The target is a winged helix-turn-helix domain-containing protein from Polynucleobacter.

Target sequence: MQSSLLNDAYLRFTQLLEALEASPSFPKLDHVEKKLLEFIVTHEKQGKPLLVGDVIYANDIGSPATLHRRIAYLEKQDLIRYGPDTDGRKKCIELTPKARDYWAKLSKCVIKAAGK

Starting minibinder sequence: SEDERDRRVLYIAIRYYAYWSGGFSPFRRSGRSDESIRAELRAEVDLLADALGRNTPRFFSLAEEAIDEFIRLVRS

Predicted structure:
């Protein structure tokens, strides 16, 4: 017996999200890019260093070649960057302020759609 | 109430994750164990709780209820 109130809240969210995504400055990400970014956000929260290989081989949503290209796209969009390496060998993935702003705006859409 | 609002928040987040971000679709990936689905949804809830400042035992209790409801939906 799922309430129509929950469905109404979800529909409000989709409308708010559509308006947010219409903004020229808002990143336009497809399904794969969103999943990879979400994986990165989750693992940054855990405090562990995160390498490109960690992202690629933990996600089965595409071939390694495809996922490499999509991670490069996230960097090109300034959603991730590579942090300094202590010895210049391997670089860790870091979220940028732009990526943090992306998630903050999405979270606000959820809160607003849920209502009072 | 705050609980009713948090239930709506969790409903939106779980549905958005399942359908839009591609973590799980009940129409595409019926072979996953309930434990696997729960683990993925809990990771999303942890992210949400941080973003919203709701790292409280009550919020996570509501999240478990929402996850149970979602799993019942995909198994029905």
């Amino acid at each position: 017996m799922q309430s129509s109130l929950l469905n109404d809240a979800y529909l409000r969210f989709t409308q708010l999200l559509e308006a947010l995504e219409a903004s020229p400055s808002f990143p336009k990400l497809d399904h794969v890019e969103k999943k990879l970014l979400e994986f990165i956000v989750t693992h940054e929260k855990q405090g562990k260093p995160l390498l490109v290989g960690d992202v690629i081989y933990a996600n089965d949503i595409g071939s390694p070649a495809t996922l490499h290209r999509r991670i490069a796209y996230l960097e090109k969009q300034d959603l991730i960057r590579y942090g300094p390496d202590t010895d210049g060998r391997k670089k860790c993935i870091e979220l940028t302020p732009k990526a943090r702003d992306y998630w903050a705006k999405l979270s606000k859409c959820v809160i607003k759609a849920a209502g009072k | 109430s705050e609980d009713e609002r948090d239930r709506r928040v969790l409903y939106i987040a779980i549905r958005y994750y399942a359908y839009w971000s591609g973590g799980f679709s009940p129409f595409r990936r019926s072979g996953r164990s309930d434990e696997s689905i729960r683990a993925e949804l809990r990771a999303e809830v942890d992210l949400l709780a941080d973003a919203l400042g709701r790292n409280t035992p009550r919020f996570f209790s509501l999240a478990e209820e929402a996850i149970d409801e979602f799993i019942r939906l995909v198994r029905s």

Every structure and effect we discuss is a model's prediction, and none has been tested in the lab.

## Round 1: I12Y

We begin with I12Y, in the binder's first helix, and predicted affinity falls sharply. Ile12 nestles among the target's Ala9, Tyr10, Phe13, Val110, Ala113 and Ala114. With tyrosine there, the model cannot place the binder reliably. This largely hydrophobic pocket probably has no room for the ring, so the starting sequence remains our working design.

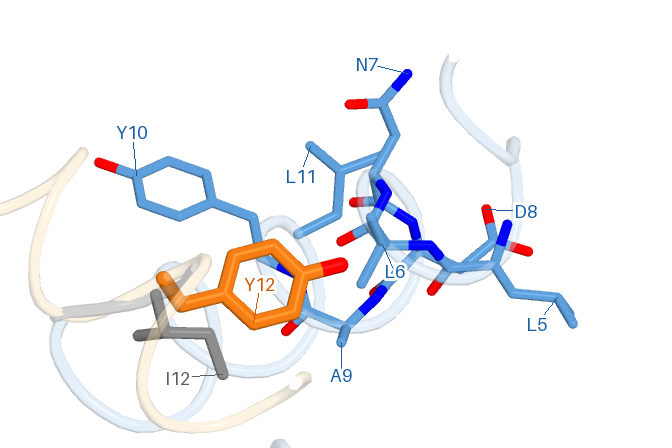
I12Y overlaid on the earlier pose near target Ala9 and Tyr10, with the old side chain gray, the new one orange and target residues blue. Here and below, any dashes link polar atoms that lie close in one sampled model; the text follows the consensus of the predictions, so the two can differ.

## Round 2: V9I

One turn back along the helix, V9I is predicted to strengthen binding. Valine touches the target's Val110; isoleucine keeps that contact and also reaches Ala114. The extra carbon plausibly covers more nonpolar surface, although the binder's Tyr16 loses a hydrogen bond to target Lys34. We keep the swap.

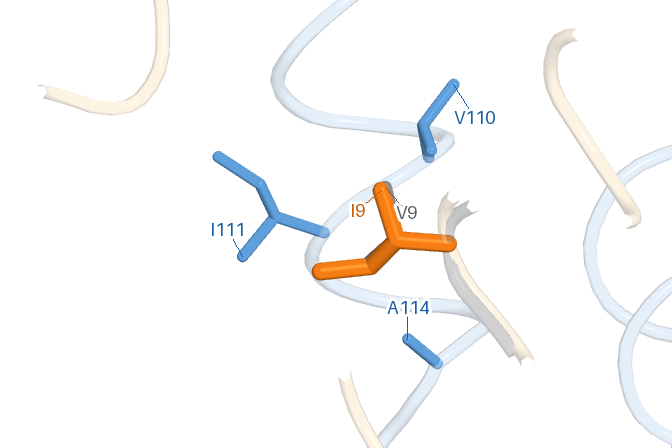
V9I beside the target's Val110, Ile111 and Ala114.

## Round 3: S1D+E44K+L47N

S1D+E44K+L47N leaves predicted affinity about where it was. In the binder's third helix, Lys44 turns a like-charge pairing with target Glu38 into a salt bridge. Asn47 trades leucine's packing against target Val41, Lys45 and Trp103 for hydrogen bonds to Thr42 and Lys45, while binder position 1 makes no lasting contact either way. Better charge pairing may offset lost packing, but we cannot separate the two. None of these swaps is kept.

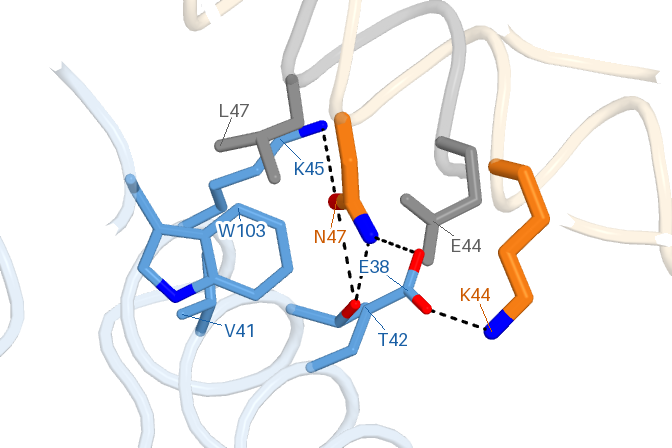
L47N and E44K with the target's Glu38, Val41, Thr42, Lys45 and Trp103.

## Round 4: R15A

Next comes R15A, and a large predicted loss. Arg15, in the binder's first helix, lies against the target's Tyr10, and with alanine no dependable binding arrangement emerges. Remember that arginine offers a long chain and a flat end for packing, both of which that ring may need. Arg15 stays.

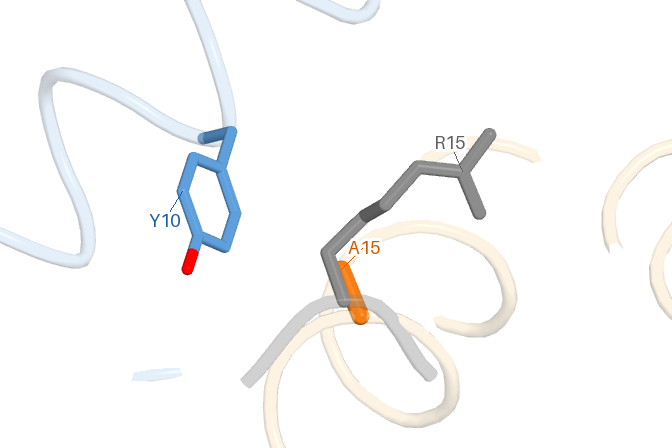
R15A next to the target's Tyr10.

## Round 5: A51F

With A51F, in the third helix, predicted affinity rises. Alanine only grazes the target's Ser107, whereas phenylalanine rests against Ala104, Ser107 and Ile111. The ring seems to fill unused space along that target helix, even as binder Leu47 loses touch with target Lys45 and Trp103. Phe51 joins the working design.

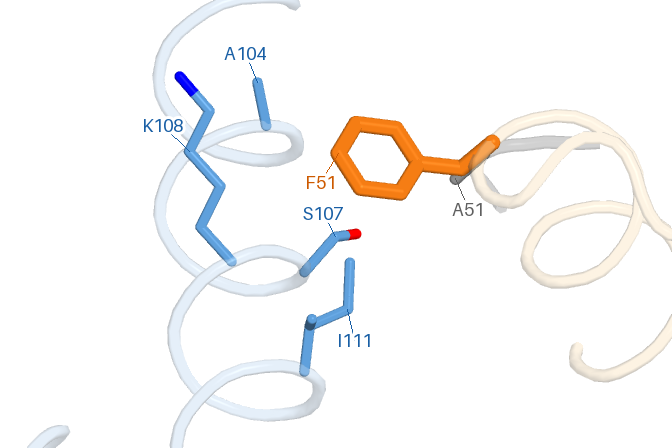
A51F facing the target's Ala104, Ser107 and Ile111.

## Round 6: R8H+Y11F

The first-helix pair R8H+Y11F is predicted to be very harmful. Beforehand, binder Arg8 lies against target Leu6, Ala9 and Ala114 and hydrogen-bonds to the backbone of Ala114 and Lys116. Binder Tyr11 touches target Leu6 and Tyr10 and hydrogen-bonds to Asn7. Afterward, the binder's placement is uncertain. Histidine is shorter and phenylalanine lacks the hydroxyl, so either could be responsible. We drop both.

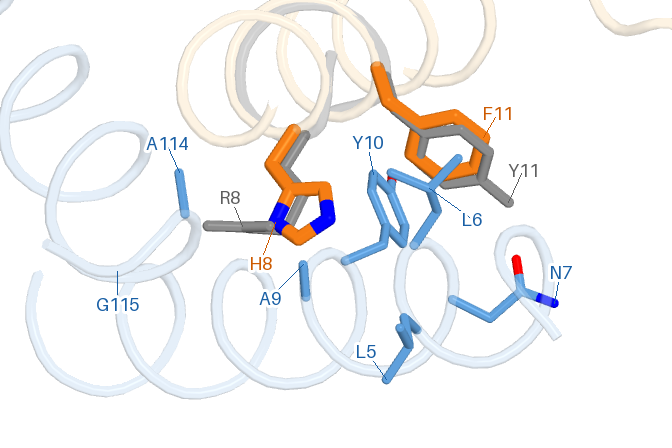
R8H and Y11F near the target's Leu6, Asn7, Tyr10 and Ala114.

## Round 7: R8I

Now take R8I: this design is predicted to bind more tightly. Of arginine's contacts, isoleucine retains only the packing with target Ala114, so the backbone hydrogen bonds appear dispensable. Elsewhere, binder Arg15 gains a hydrogen bond to target Asn7, binder Leu47 regains target Lys45, and binder Tyr11 loses target Tyr10. The local contacts alone don't explain the gain. We carry Ile8 forward.

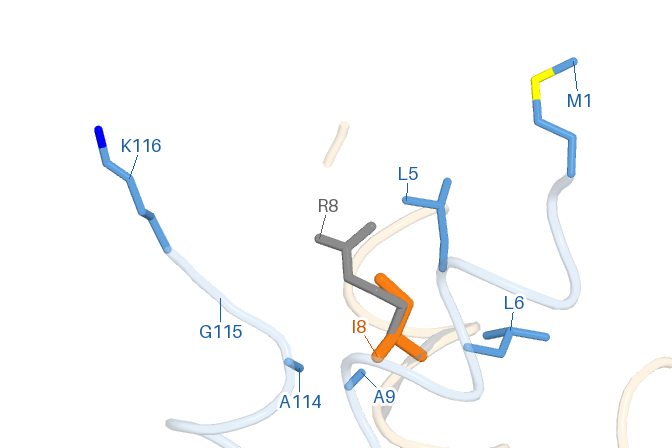
R8I among the target's Leu6, Ala9, Ala114 and Lys116.

## Round 8: R15A

R15A, tried on the updated working design, is predicted to weaken binding greatly. Arg15 now both leans on target Tyr10 and hydrogen-bonds to Asn7. A methyl group presumably replaces neither interaction, and again the model finds no convincing complex. We retain arginine.

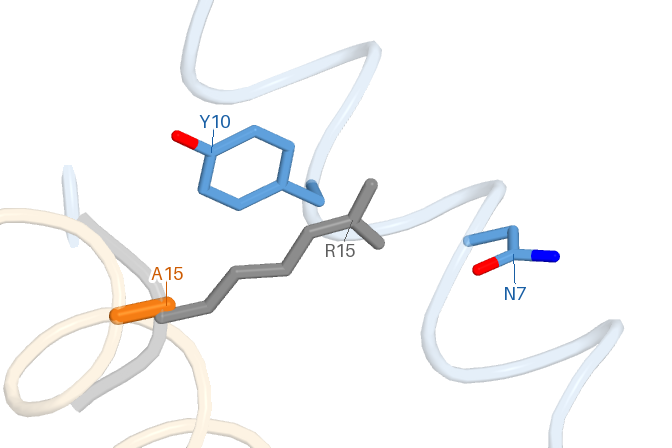
R15A with the target's Asn7 and Tyr10.

## Round 9: I12L

I12L brings a steep predicted loss. Leucine still touches target Ala9, Tyr10, Phe13 and Ala113, but exchanges Val110 for Ala114. Meanwhile, hydrogen bonds disappear from binder Tyr11 and Arg15 to target Asn7, and from binder Tyr16 to target Lys34. Since leucine and isoleucine are the same size, the pocket seems sensitive to shape: different branching may unsettle the helix. Ile12 stays.

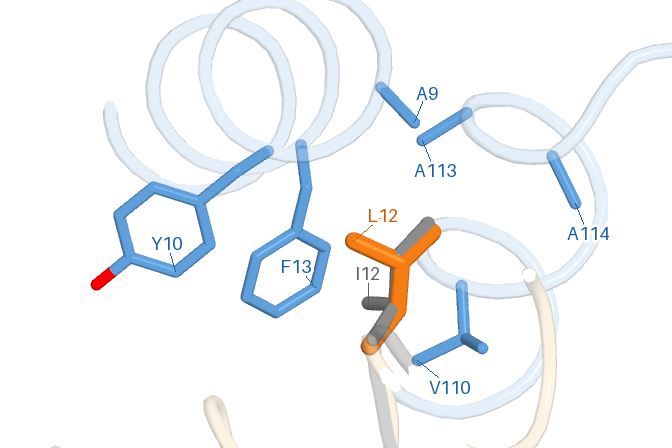
I12L amid the target's Ala9, Tyr10, Phe13, Val110, Ala113 and Ala114.

## Round 10: D50E

D50E, in the third helix, is predicted to be harmless, with no clear gain. Aspartate already touches the target's Lys45; the longer glutamate adds a salt bridge to it, and binder Ile8 picks up target Leu5. Salt bridges often add little when water competes for the charges, which may apply here. We stay with Asp50.

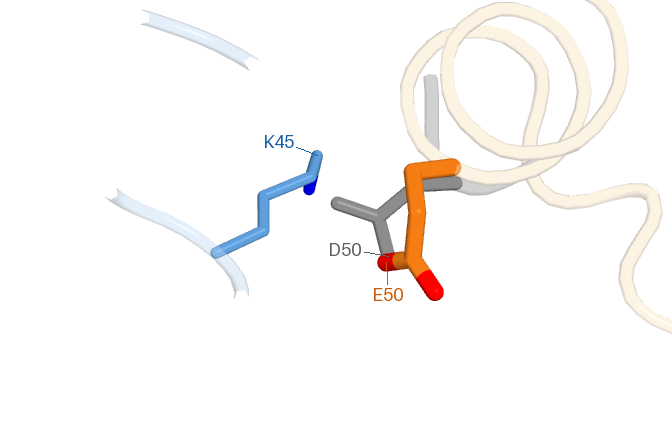
D50E beside the target's Lys45.

## Round 11: I9Y

After I9Y, predicted affinity is essentially unchanged. Tyrosine keeps isoleucine's contacts with target Val110 and Ala114 and adds Ile111. However, binder Arg5 loses its hydrogen bond to the backbone of target Gly115, and binder Ile12 loses target Ala113. This site apparently accommodates a ring without rewarding it, and we keep Ile9.

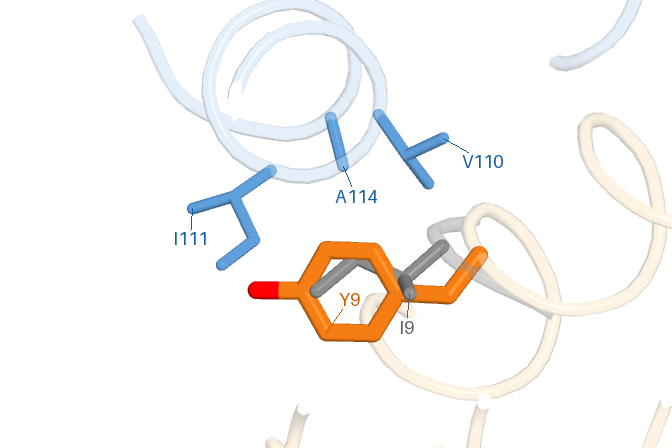
I9Y alongside the target's Val110, Ile111 and Ala114.

## Round 12: R5K+R15G+L52M

The design carrying R5K+R15G+L52M is predicted to bind far more weakly. In the working design, Arg5 bonds to the backbone of target Gly115, Arg15 engages target Asn7 and Tyr10, and third-helix Leu52 touches target Ile111. The variant has no trustworthy docked position. Glycine, which removes a side chain and tends to destabilize helices, is a natural suspect given R15A, but this round cannot assign blame. All three swaps are discarded.

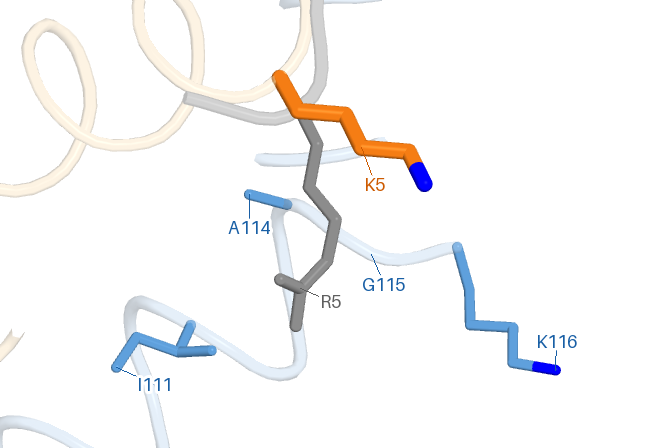
R5K near the target's Ala114, Gly115 and Lys116.

## Round 13: Y11T

With Y11T, predicted affinity falls a long way. Binder Tyr11 rests on the target's Leu6 and hydrogen-bonds to Asn7; with threonine, the model cannot settle on a complex. Threonine also has a hydroxyl, but probably lacks the reach and surface to do the same job. We keep tyrosine.

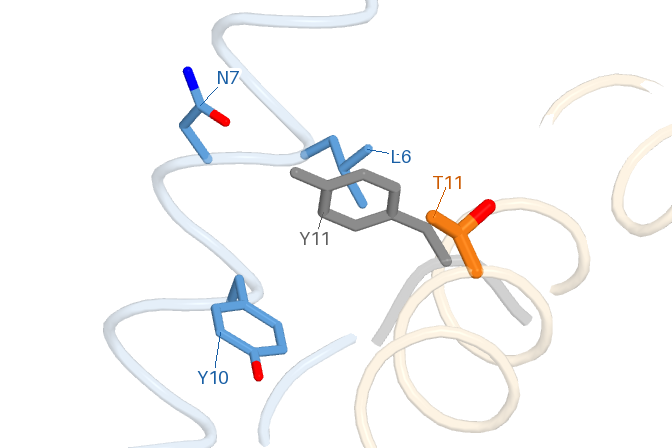
Y11T with the target's Leu6, Asn7 and Tyr10.

## Round 14: I8Y+Y19W

I8Y+Y19W, both in the first helix, gives a large predicted loss. Where Ile8 touches target Ala114, tyrosine also covers Leu5, Leu6 and Ala9. Binder position 19 only brushes target Tyr10 with either ring. Farther off, binder Arg5 loses its bond to target Gly115, and binder Leu47 shifts from target Val41 and Lys45 to Thr42. Added bulk may disturb the wider fit, though we can't say which swap matters. Neither is kept.

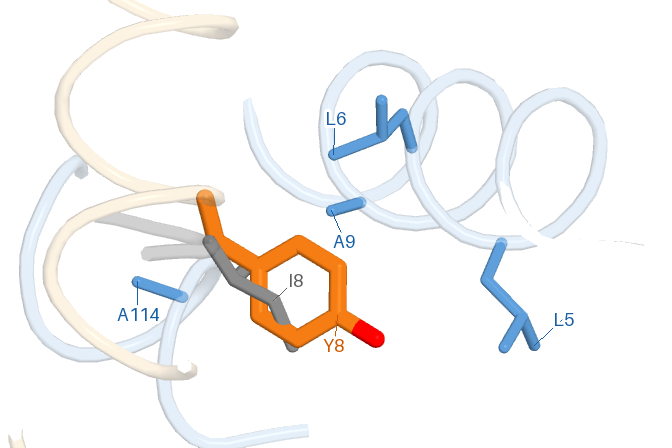
I8Y beside the target's Leu5, Leu6, Ala9 and Ala114.

## Round 15: Y17K+E44F

Y17K+E44F is predicted to be helpful. In the binder's first helix, Tyr17's hydrogen bond to target Lys35 gives way to a salt bridge from Lys17 to target Glu38. In the third, Phe44 removes a negative charge near that same glutamate and packs against it and target Trp103. Binder Leu48 also reaches Trp103, while binder Leu47 and Asp50 stop packing against target Lys45. The pair plausibly improves both charge matching and packing, and we adopt it as a unit.

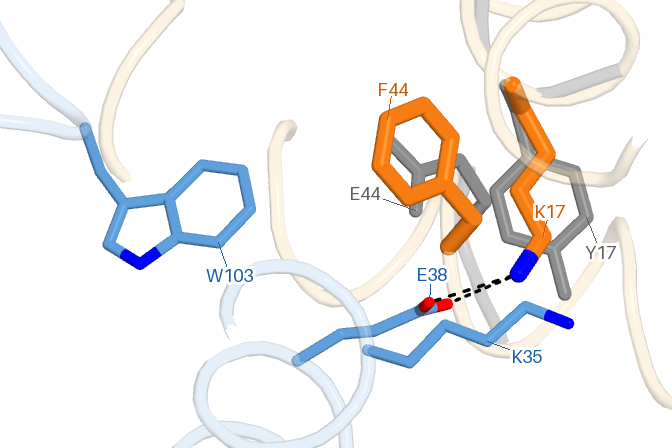
E44F and Y17K around the target's Lys35, Glu38 and Trp103.

## Round 16: Y16L+L47K+F51Y

Y16L+L47K+F51Y is predicted to weaken binding severely. First-helix Tyr16 touches target Phe13, Leu17 and Leu106 and hydrogen-bonds to Lys34; leucine keeps only Phe13. Binder Lys47 retains target Val41 and adds Thr42 and a hydrogen bond to the target's Glu44 backbone, but loses Glu38 and Trp103. Binder Phe51, by now against target Arg100, Trp103 and Ala104, becomes a tyrosine that merely skims the surface. Lost packing likely outweighs new contacts elsewhere, with no single swap isolated. The working design stands.

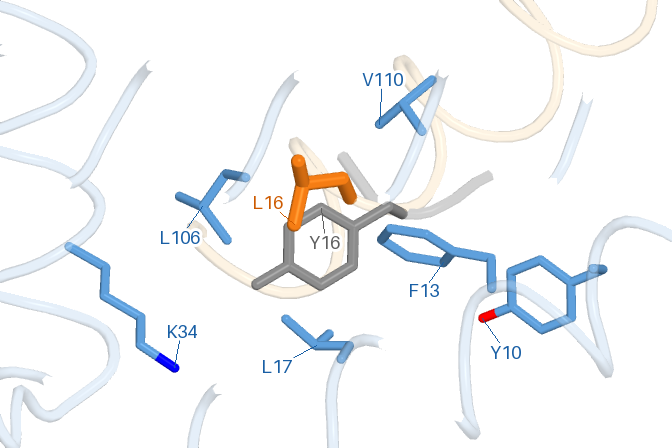
Y16L among the target's Phe13, Leu17, Lys34 and Leu106.

## Round 17: A13L+P26G+L48M

A13L+P26G+L48M yields a predicted gain. In the first helix, Leu13 reaches target Val110, where alanine made no lasting contact. In the third, Met48 keeps leucine's contact with target Trp103 and extends to Leu106 and Ser107. The backbone of binder Phe51 gains a hydrogen bond to Ser107, although binder Phe44 loses Trp103. Position 26, in the second helix, has no consistent target contact before or after. Fuller hydrophobic packing is a reasonable explanation, but the credit belongs to the group, and we keep all three.

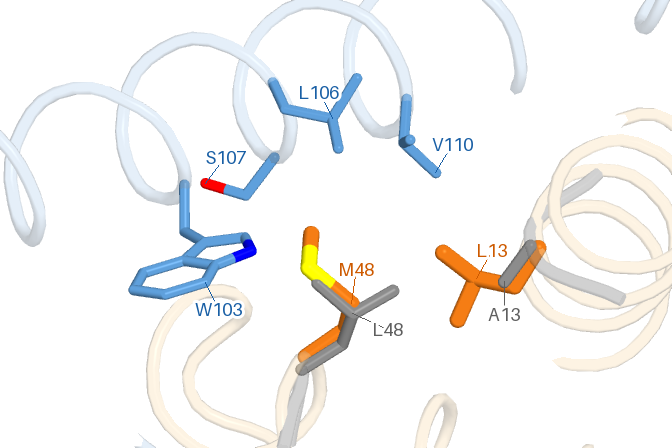
L48M and A13L facing the target's Trp103, Leu106, Ser107 and Val110.

## What this target wants

The best design combines R8I+V9I+A13L+Y17K+P26G+E44F+L48M+A51F and is predicted to bind far more tightly than the start.

Final sequence: SEDERDRIILYILIRYKAYWSGGFSGFRRSGRSDESIRAELRAFVDLMADFLGRNTPRFFSLAEEAIDEFIRLVRS

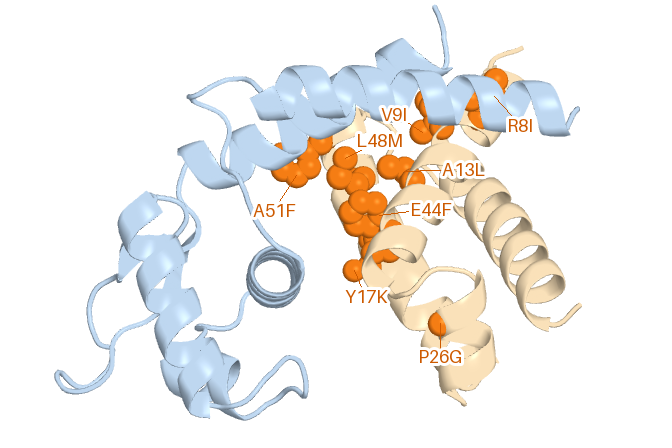
The whole final complex, with the target pale blue, the binder pale orange and side chains that differ from the start as orange spheres.

So what do the predictions favor? On the binder's first helix, they favor isoleucine at 12 for the pocket around target Phe13 and Val110, with Tyr11 and Arg15 supplying both packing and hydrogen bonds to target Asn7. Isoleucine suits binder positions 8 and 9, beside target Ala114. Combined swaps also support a hydrophobic Leu13, an aromatic Tyr16 and a positive Lys17 facing target Glu38.

On the third helix, they favor nonpolar side chains along the target's surface from Trp103 to Ile111. The evidence is clearest for binder Phe51, with Leu47, Met48 and Leu52 completing the patch. Either acidic residue at binder position 50 can sit beside target Lys45, and phenylalanine at 44 is favored together with Lys17.

The predictions argue against enlarging or rebranching Ile12, shortening Tyr11 or Arg15, and giving up packing at 16, 47 and 51 together. They also caution against trusting an extra salt bridge or a bigger ring without checking what happens to the rest of the interface.